# Fitting a minibinder to the loops of a DUF2846 protein

A site built mostly from loops poses a mixed chemical problem. Hydrophobic side chains lie beside charged ones and exposed backbone, and a binder has to cover the former without stranding polar groups away from water. The target here, a DUF2846 domain-containing protein from a Rhodospirillaceae bacterium, offered such a site to a 77-residue minibinder.

Target sequence: MKPRLSVLGIFLFGLALSACAGRPPYGDAKLWLEEIDPGKGRIFVYRNRNPLTMFFPFTFVFDGKEVADFHSGTGFYRDVKTGKHTITFNRGKQKMDISVPEQGQMFIRYNMVSDASDPTNMAVSVIPPKEGDREMERTILIEGTLPPDRGVRIYF

Starting binder: LDPGNLEVLFAEEARDRDLYIFRTADGDFLVAFQDLQAEDAEPQVIEVTADDFDLSDFYGYDFTDEALDAIERIISQ

Modelled complex:
């Protein structure tokens, strides 16, 4: 019986799998995340899959900068300096101050607020770690699989 | 588009793709789906009237057999 691929065949399959991995759900990706550097903490930013909110992107604005737009069922993370930071939302009309723990994790959930007077209003909440970890299980990380400086991939 | 006027008739939240079917206030349907692997994960929406429904119009979107069955069952019943 020939149970094994050639060394070259195994190498090519490995390259193909890496090049076609795609974006993982948080539940998978959390097993592969690098440790958090000293002086930093990790914030996860996410939206649950929701049929009523799927039509609208949300924007993450952190310390006065627009960081990312993201859709229903997606999220991302950032390693940031420990200490105080500000999230602004609803076109700058609302602020939420957070304190990022040293080498700790925080979970930030975005929801659409039902408000007939302003349908673009967002509800932004800090979620307890156990709840955030559970809620993000099937959330797709939109930036967790891309190389930071290059987009080159090998496709077979 | 006003999400408050949509009734959710079906939801399938798969690993990489979500499918929803809504009833509109006018009694028609929306078939909305989102490929979570797409660059910005922007949803696609197809408006459907029951009187003009043709399942073959959905064959080009790579839906599973289960999704096509749901679309047909809900819209053409």
């Amino acid at each position: 019986m020939k149970p094994r691929l050639s060394v070259l065949g195994i190498f090519l399959f490995g390259l193909a799998l890496s090049a076609c991995a795609g974006r993982p759900p948080y539940g998978d990706a959390k097993l592969w995340l690098e440790e958090i550097d000293p002086g930093k903490g990790r914030i996860f930013v996410y939206r649950n899959r929701n049929p009523l909110t799927m039509f609208f992107p949300f924007t993450f604005v952190f310390d006065g900068k627009e960081v990312a737009d993201f859709h229903s069922g997606t999220g991302f993370y950032r390693d940031v300096k420990t200490g105080k930071h500000t999230i602004t939302f609803n076109r700058g009309k609302q602020k939420m101050d957070i304190s990022v723990p040293e080498q700790g994790q925080m979970f930030i959930r975005y929801n659409m607020v039902s408000d007939a007077s302003d349908p673009t209003n967002m509800a932004v909440s800090v979620i307890p770690p156990k709840e955030g970890d559970r809620e993000m299980e099937r959330t797709i990380l939109i930036e967790g699989t891309l190389p930071p400086d290059r987009g080159v991939r090998i496709y077979f | 588009l006003d999400p408050g006027n949509l009734e959710v008739l079906f939801a399938e939240e798969a690993r990489d793709r979500d499918l929803y079917i809504f009833r509109t206030a006018d009694g028609d349907f929306l078939v909305a789906f989102q490929d979570l692997q797409a660059e910005d994960a922007e949803p696609q929406v197809i408006e459907v009237t029951a009187d003009d429904f043709d399942l073959s119009d959905f064959y080009g979107y790579d839906f599973t057999d289960e999704a096509l069955d749901a679309i047909e069952r809900i819209i053409s019943q």

All structures and outcomes below were predicted by computer, not measured. Each mutant was built from and compared with the best design so far, called the parent, and mutations always refer to the binder.

## 1. F22A+E42R

Binder F22, on the second strand, lay against target P51, M54 and F55, while loop residue E42 touched target H71. The predictions suggested that the pair may make the binder far less potent, and it was discarded.

No reliable binding arrangement emerged, so new contacts could not be read. Removing a ring from a hydrophobic cluster was a plausible cause, though the charge reversal may have contributed.

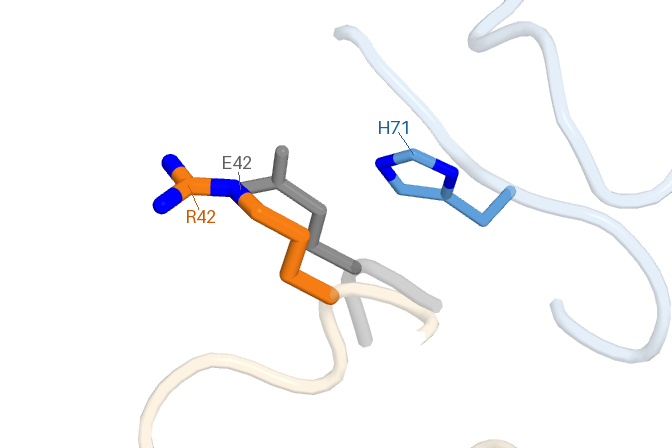
E42R and target H71, with the mutant laid onto the parent's pose (old side chain gray, new one orange, target residues blue). Each close-up shows one of several predicted models, with close polar atoms joined by dashes; the description keeps to bonds found in a majority of the models.

## 2. A14E+A41L

The backbone of binder A14, on the first strand, hydrogen-bonded to target R49 and R138. Loop residue A41 only grazed target H71 and T74. With both mutations in place, the binder was predicted to far outperform the parent, and it became the new parent.

E14 kept the backbone bond to target R49, and L41 reached target R23, H71 and I142. Leucine probably filled space that alanine had left open, although neither mutation was tested alone.

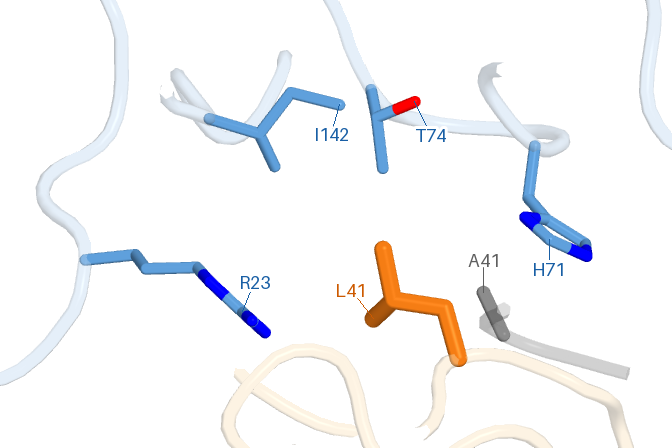
A41L among target R23, H71, T74 and I142.

## 3. R15W+Y20M

Binder loop residue R15 touched target P25, formed a salt bridge with D28 and bonded through its backbone to R49. Binder Y20, on the second strand, covered target P51 and M54. The computed binding verdict was strongly unfavorable, so the parent stayed.

W15 retained only the backbone bond. M20 touched target P51, L52 and M54, but the binder shifted, pulling its V8 and F22 off P51. A flexible chain may have supported this region less well than a flat ring.

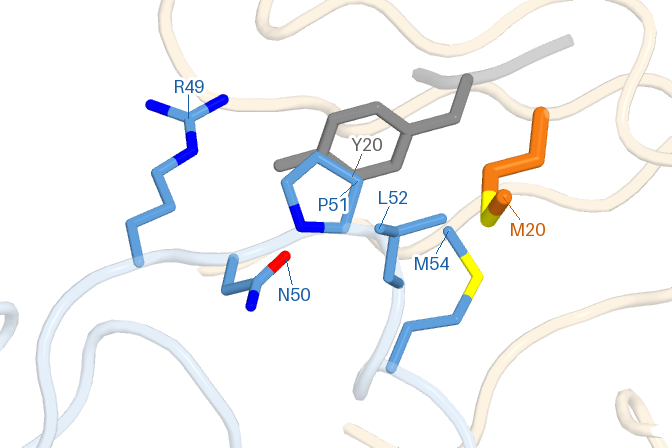
Y20M beside target P51, L52 and M54.

## 4. D18N+L41P+E42S

Binder D18, on the second strand, formed a salt bridge with target R49. L41 rested on target R23, H71 and I142, and binder E42 now paired with target R153. The predicted outcome was a large loss of affinity, and the mutant was dropped.

N18 kept only a hydrogen bond to target R49, while P41 and S42 contacted just target H71. Both the lost charge pairs and the reduced hydrophobic cover could have mattered.

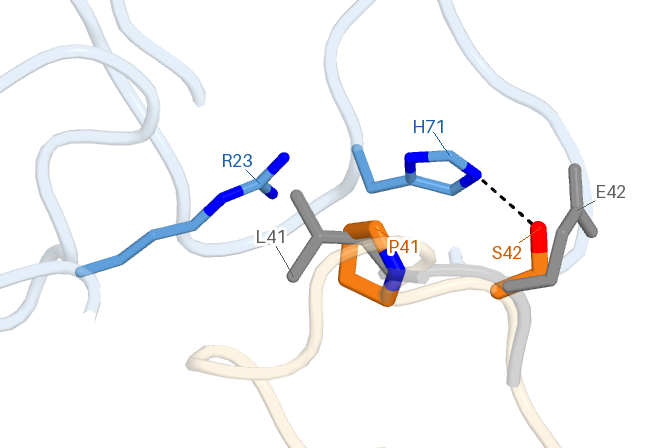
L41P+E42S near target R23 and H71, with the parent laid onto the new pose.

## 5. Y20L+P43V

Binder Y20 sat on target P51 and M54, and loop residue P43 on target M54 and F55. Modelling indicated that these mutations may leave the binder much less potent, and neither was kept.

V43 preserved the proline's contacts, and L20 added target L52. However, the binder moved, and its L1 and L6 left target F55. Loss of the tyrosine's shape or the proline's rigidity may have changed how it was seated.

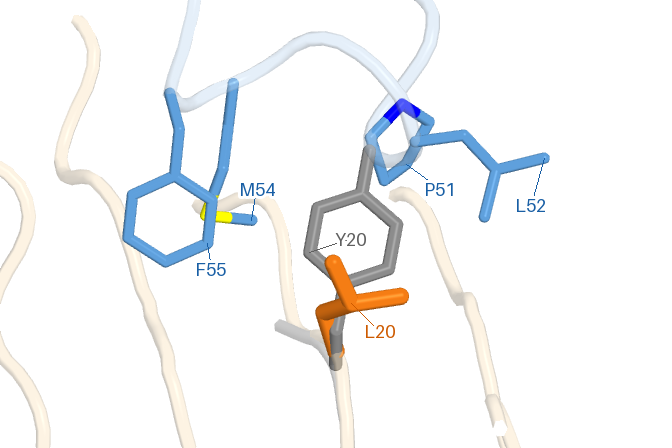
Y20L near target P51, L52, M54 and F55, with the parent laid onto the new pose.

## 6. L6Y+Y20I

Binder L6, in the opening loop, leaned on target F55, while binder Y20 met target P51 and M54. Carrying both mutations, the binder fell far short of the parent in the predictions and was set aside.

Y6 found no lasting partner. I20 touched target P51, L52 and M54, but binder V8 lost P51. Methionine, leucine and isoleucine had all accompanied that same loss, suggesting a need for the tyrosine, though each came with another mutation.

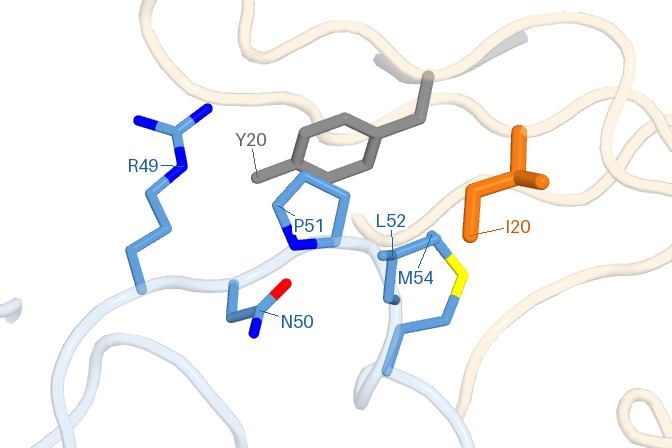
Y20I with target R49, N50, P51, L52 and M54.

## 7. Q37A+L41A

Binder loop residue Q37 lay along target G22 and R23, hydrogen-bonding to the latter's backbone. L41 contacted target R23, H71 and I142. For this pair, the modelled binding verdict was unfavorable, and the parent remained.

Both alanines scarcely reached the target. Contacts gained elsewhere apparently could not replace the glutamine's polar amide and the leucine's bulk.

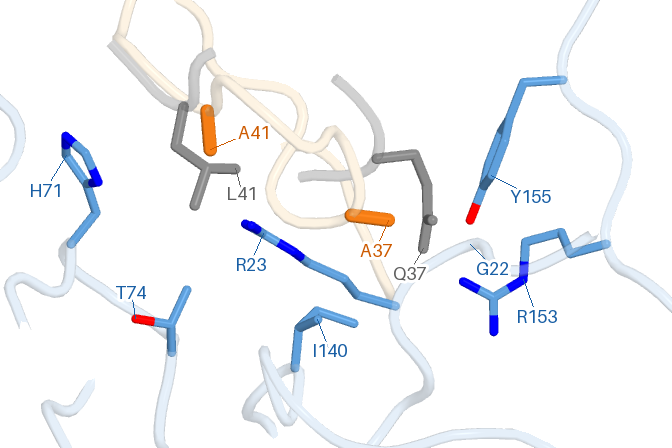
Q37A+L41A with target residues including G22, R23, H71 and I140.

## 8. E14M+F22P

Binder E14 bonded through its backbone to target R49, and binder F22 nestled against target P51, M54 and F55. A large loss of affinity was predicted, and the mutations were rejected.

The binder shifted, with M14 only brushing target R49 and P22 making no steady contact. Proline lacks the backbone NH used in strand pairing, so it may have disturbed the sheet as well as removing the aromatic ring.

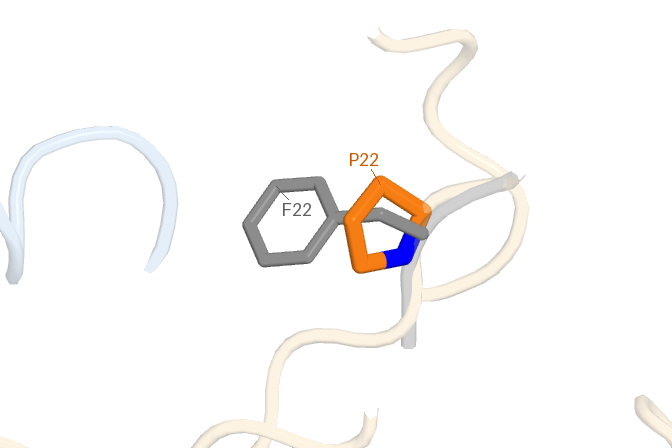
F22P, with the parent laid onto the new pose.

## 9. P3I+R15E

Binder P3, in the opening loop, touched target L52 and F56, while R15 engaged target P25, D28 and R49. By the predictions, the mutant may be about as potent as the parent, which was retained.

I3 met target F55, F56 and P119, trading one hydrophobic footprint for another. E15 kept its backbone bond but placed a negative charge near target D28. Tolerance of that reversal suggested that the salt bridge contributed little.

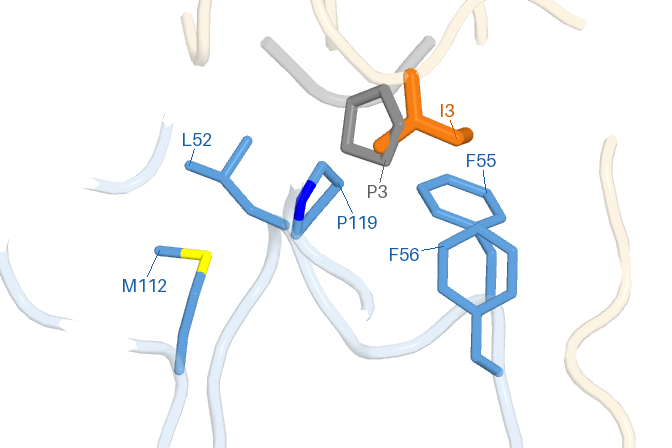
P3I among target L52, F55, F56, M112 and P119.

## 10. R15K+E42Y

Binder R15 and E42 formed salt bridges with target D28 and R153, respectively. With both replaced, the binder roughly matched the parent's predicted binding and was not carried forward.

Both bridges disappeared. K15 still contacted target P25 and R49, and Y42 lay against target P57, H71 and R153. Either the new packing compensated, or these charge pairs were worth little, as is common when water competes for them.

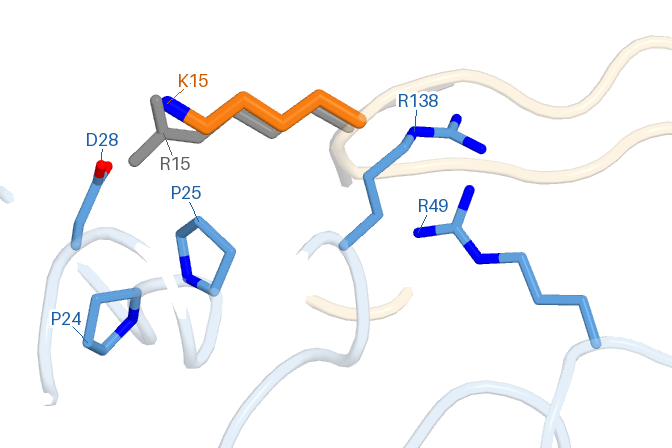
R15K near target P24, P25, D28, R49 and R138.

## 11. E14L+D18E

Binder E14 and D18 both held target R49, by a backbone hydrogen bond and a salt bridge, respectively. The predicted verdict on binding was strongly unfavorable, leaving the parent in place.

E18 kept the salt bridge, but L14 lost steady contact and binder E13 slipped off target R49. Charge alone was apparently insufficient: the longer acid, the leucine or both may have upset the geometry around the arginine.

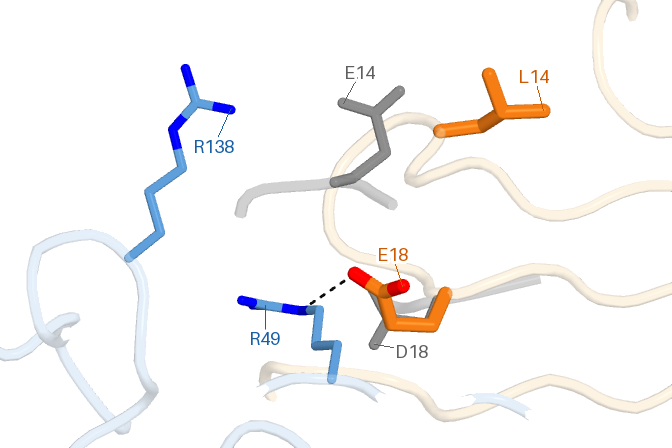
E14L+D18E beside target R49 and R138.

## 12. E13D+R15Y

Binder E13, on the first strand, touched target R49 and bonded through its backbone to target R138. R15 contacted target P25, D28 and R49. The computed outcome was a loss of affinity, and the pair was discarded.

D13 gained a salt bridge with target R138, but Y15 had no stable contact, and binder E14 lost its bond to target R49. The weakened backbone network around R49 was a likely cost.

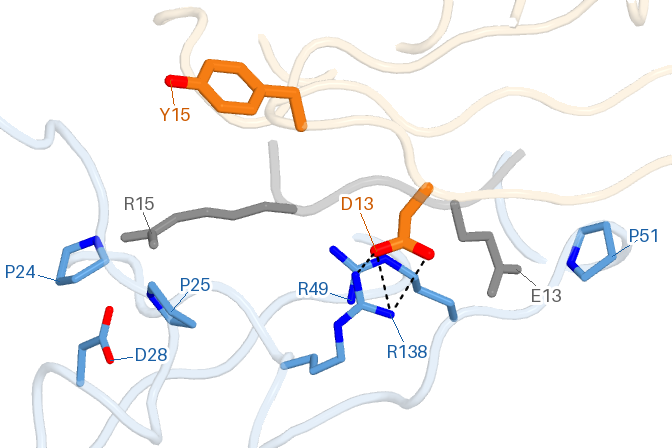
E13D+R15Y with target residues including P25, D28, R49 and R138.

## 13. D18N+Q34L

Binder D18 paired with target R49, while Q34, on the third strand, only skimmed target M54, H71 and S72. The modelling suggested that these mutations may render the binder less potent, so the parent stayed.

L34 remained marginal. N18 still hydrogen-bonded to target R49 but could not form a salt bridge. Because asparagine nearly matches aspartate in shape, the missing charge was the likeliest explanation.

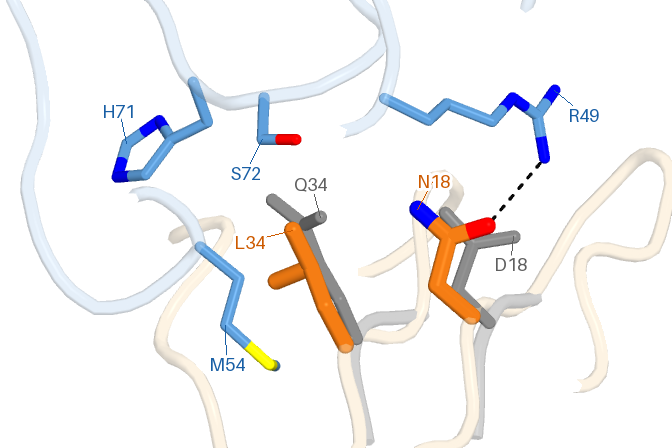
D18N+Q34L near target R49, M54, H71 and S72.

## 14. D2N+F22Y

Binder D2, in the opening loop, had no steady target partner, and F22 pressed against target P51, M54 and F55. With D2N+F22Y in place, the binder was predicted to outperform the parent, and it took over that role.

N2 stayed out of contact. Y22 no longer packed against target M54, but kept P51 and F55 and hydrogen-bonded to the P51 backbone. The gain probably came from adding a hydroxyl while preserving the ring, though D2N could not be excluded.

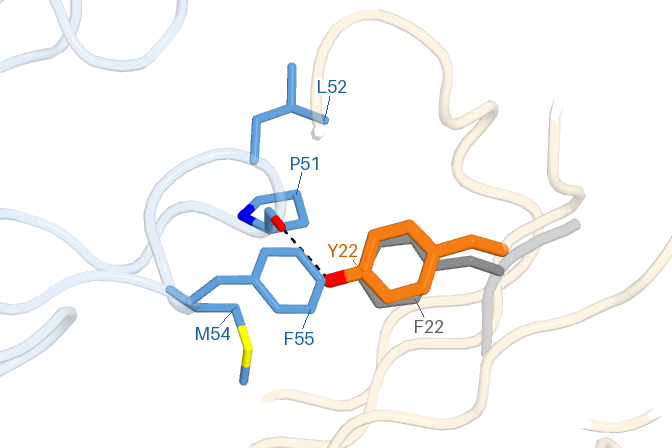
F22Y beside target P51, L52, M54 and F55.

## 15. R15P+L19V+D62G

Binder R15 contacted target P25, D28 and R49. Neither L19, on the binder's second strand, nor its loop residue D62 steadily touched the target. The computed binding verdict was favorable, and all three mutations entered the parent.

P15 only grazed target R49 and I140, and V19 and G62 made no lasting contact. The contacts did not explain the gain. Proline may have stiffened the loop, or the other mutations may have acted through the fold.

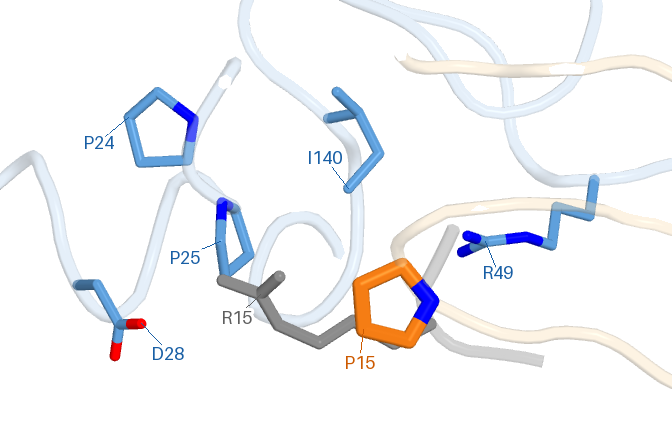
R15P near target P24, P25, D28, R49 and I140.

## 16. A32G+Q34L

On the binder's third strand, A32 rested on target M54, which binder Q34 hardly reached. The prediction was essentially no change in affinity, and the parent was kept.

G32 largely let go of target M54 as L34 settled against it. One hydrophobic contact may simply have replaced another.

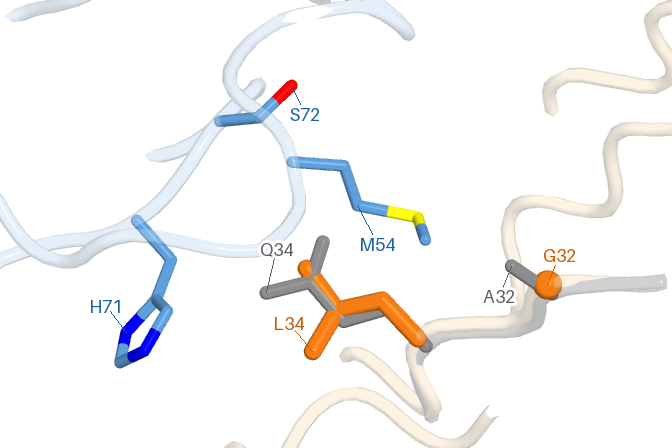
A32G+Q34L near target M54, H71 and S72, with the parent laid onto the new pose.

## 17. F33I+L36Y

Binder F33, on the third strand, lightly brushed target M54. Loop residue L36 touched target I140 and bonded through its backbone to target R23. The predictions indicated that the pair may leave the binder equally potent, and it was not adopted.

I33 remained peripheral. Y36 kept the leucine's contacts, spread over target R49, G73 and T74, and hydrogen-bonded to R49 and the S72 backbone. Why this brought no gain was unclear, though burying polar groups carries a cost.

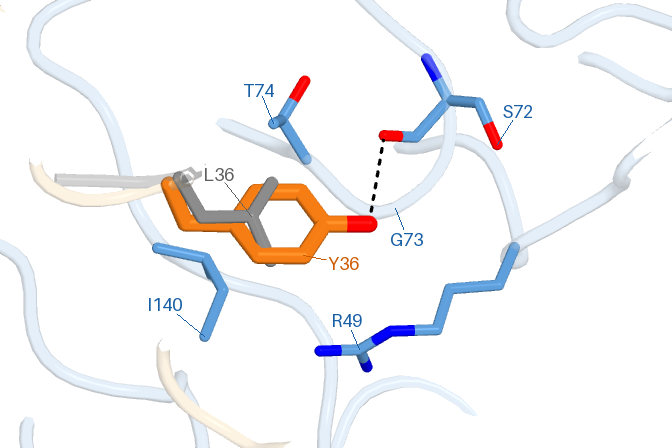
L36Y among target R49, S72, G73, T74 and I140.

## 18. A32G+Q37G

Binder A32 touched target M54, and binder Q37 lay against target R23 and bonded to its backbone. With both glycines in place, the binder underperformed the parent in the predictions and was dropped.

Both glycines made only glancing contact, and the binder shifted, losing the bond from its L36 to target R23. Since A32G had been tolerated alongside Q34L, losing Q37 seemed the likelier cause, although L34 may have masked a cost there.

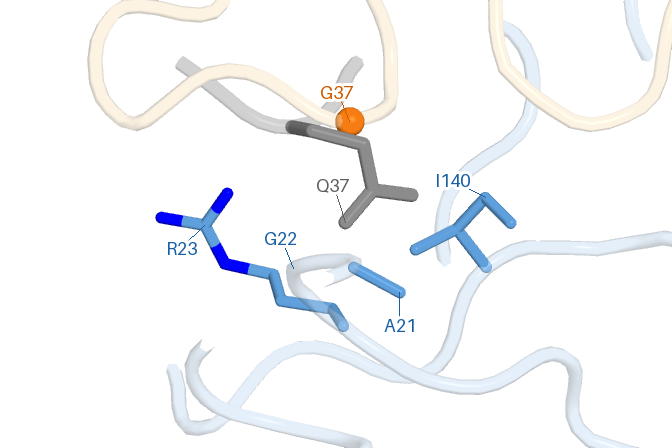
Q37G beside target A21, G22, R23 and I140.

## What this target wants from a binder

The best design overall was mutant 15, carrying D2N+A14E+R15P+L19V+F22Y+A41L+D62G. It was predicted to bind far better than the start, with a confidently modelled interface.

Final binder: LNPGNLEVLFAEEEPDRDVYIYRTADGDFLVAFQDLQAEDLEPQVIEVTADDFDLSDFYGYGFTDEALDAIERIISQ

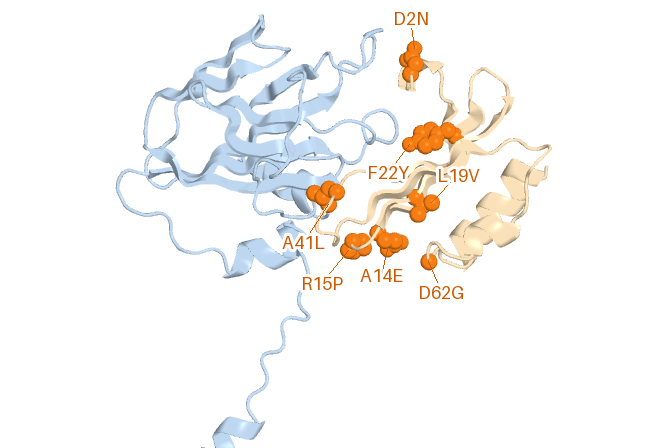
The final complex, with the target pale blue, the binder pale orange and side chains that differ from the start as orange spheres.

Because mutations came in groups, preferences at single positions remained inferences. Over target P51, M54 and F55, the predictions favored aromatic cover: tyrosine at binder position 20 and a ring at 22, preferably a tyrosine able to reach the backbone, surrounded by hydrophobic L1, P3, L6, V8, P43 and V45. At target R49, they favored a short acid at binder position 18 and a backbone hydrogen bond from 14. Along target R23, H71 and I142, they favored a hydrogen-bonding glutamine at binder position 37 and a bulky leucine at 41.

Binder positions 3, 15, 36 and 42 tolerated some variety, and salt bridges to target D28 and R153 appeared dispensable. The predictions argued against replacing the rings at binder positions 20 and 22 with aliphatic side chains, neutralizing or lengthening D18, making 14 hydrophobic, or shrinking 37 and 41.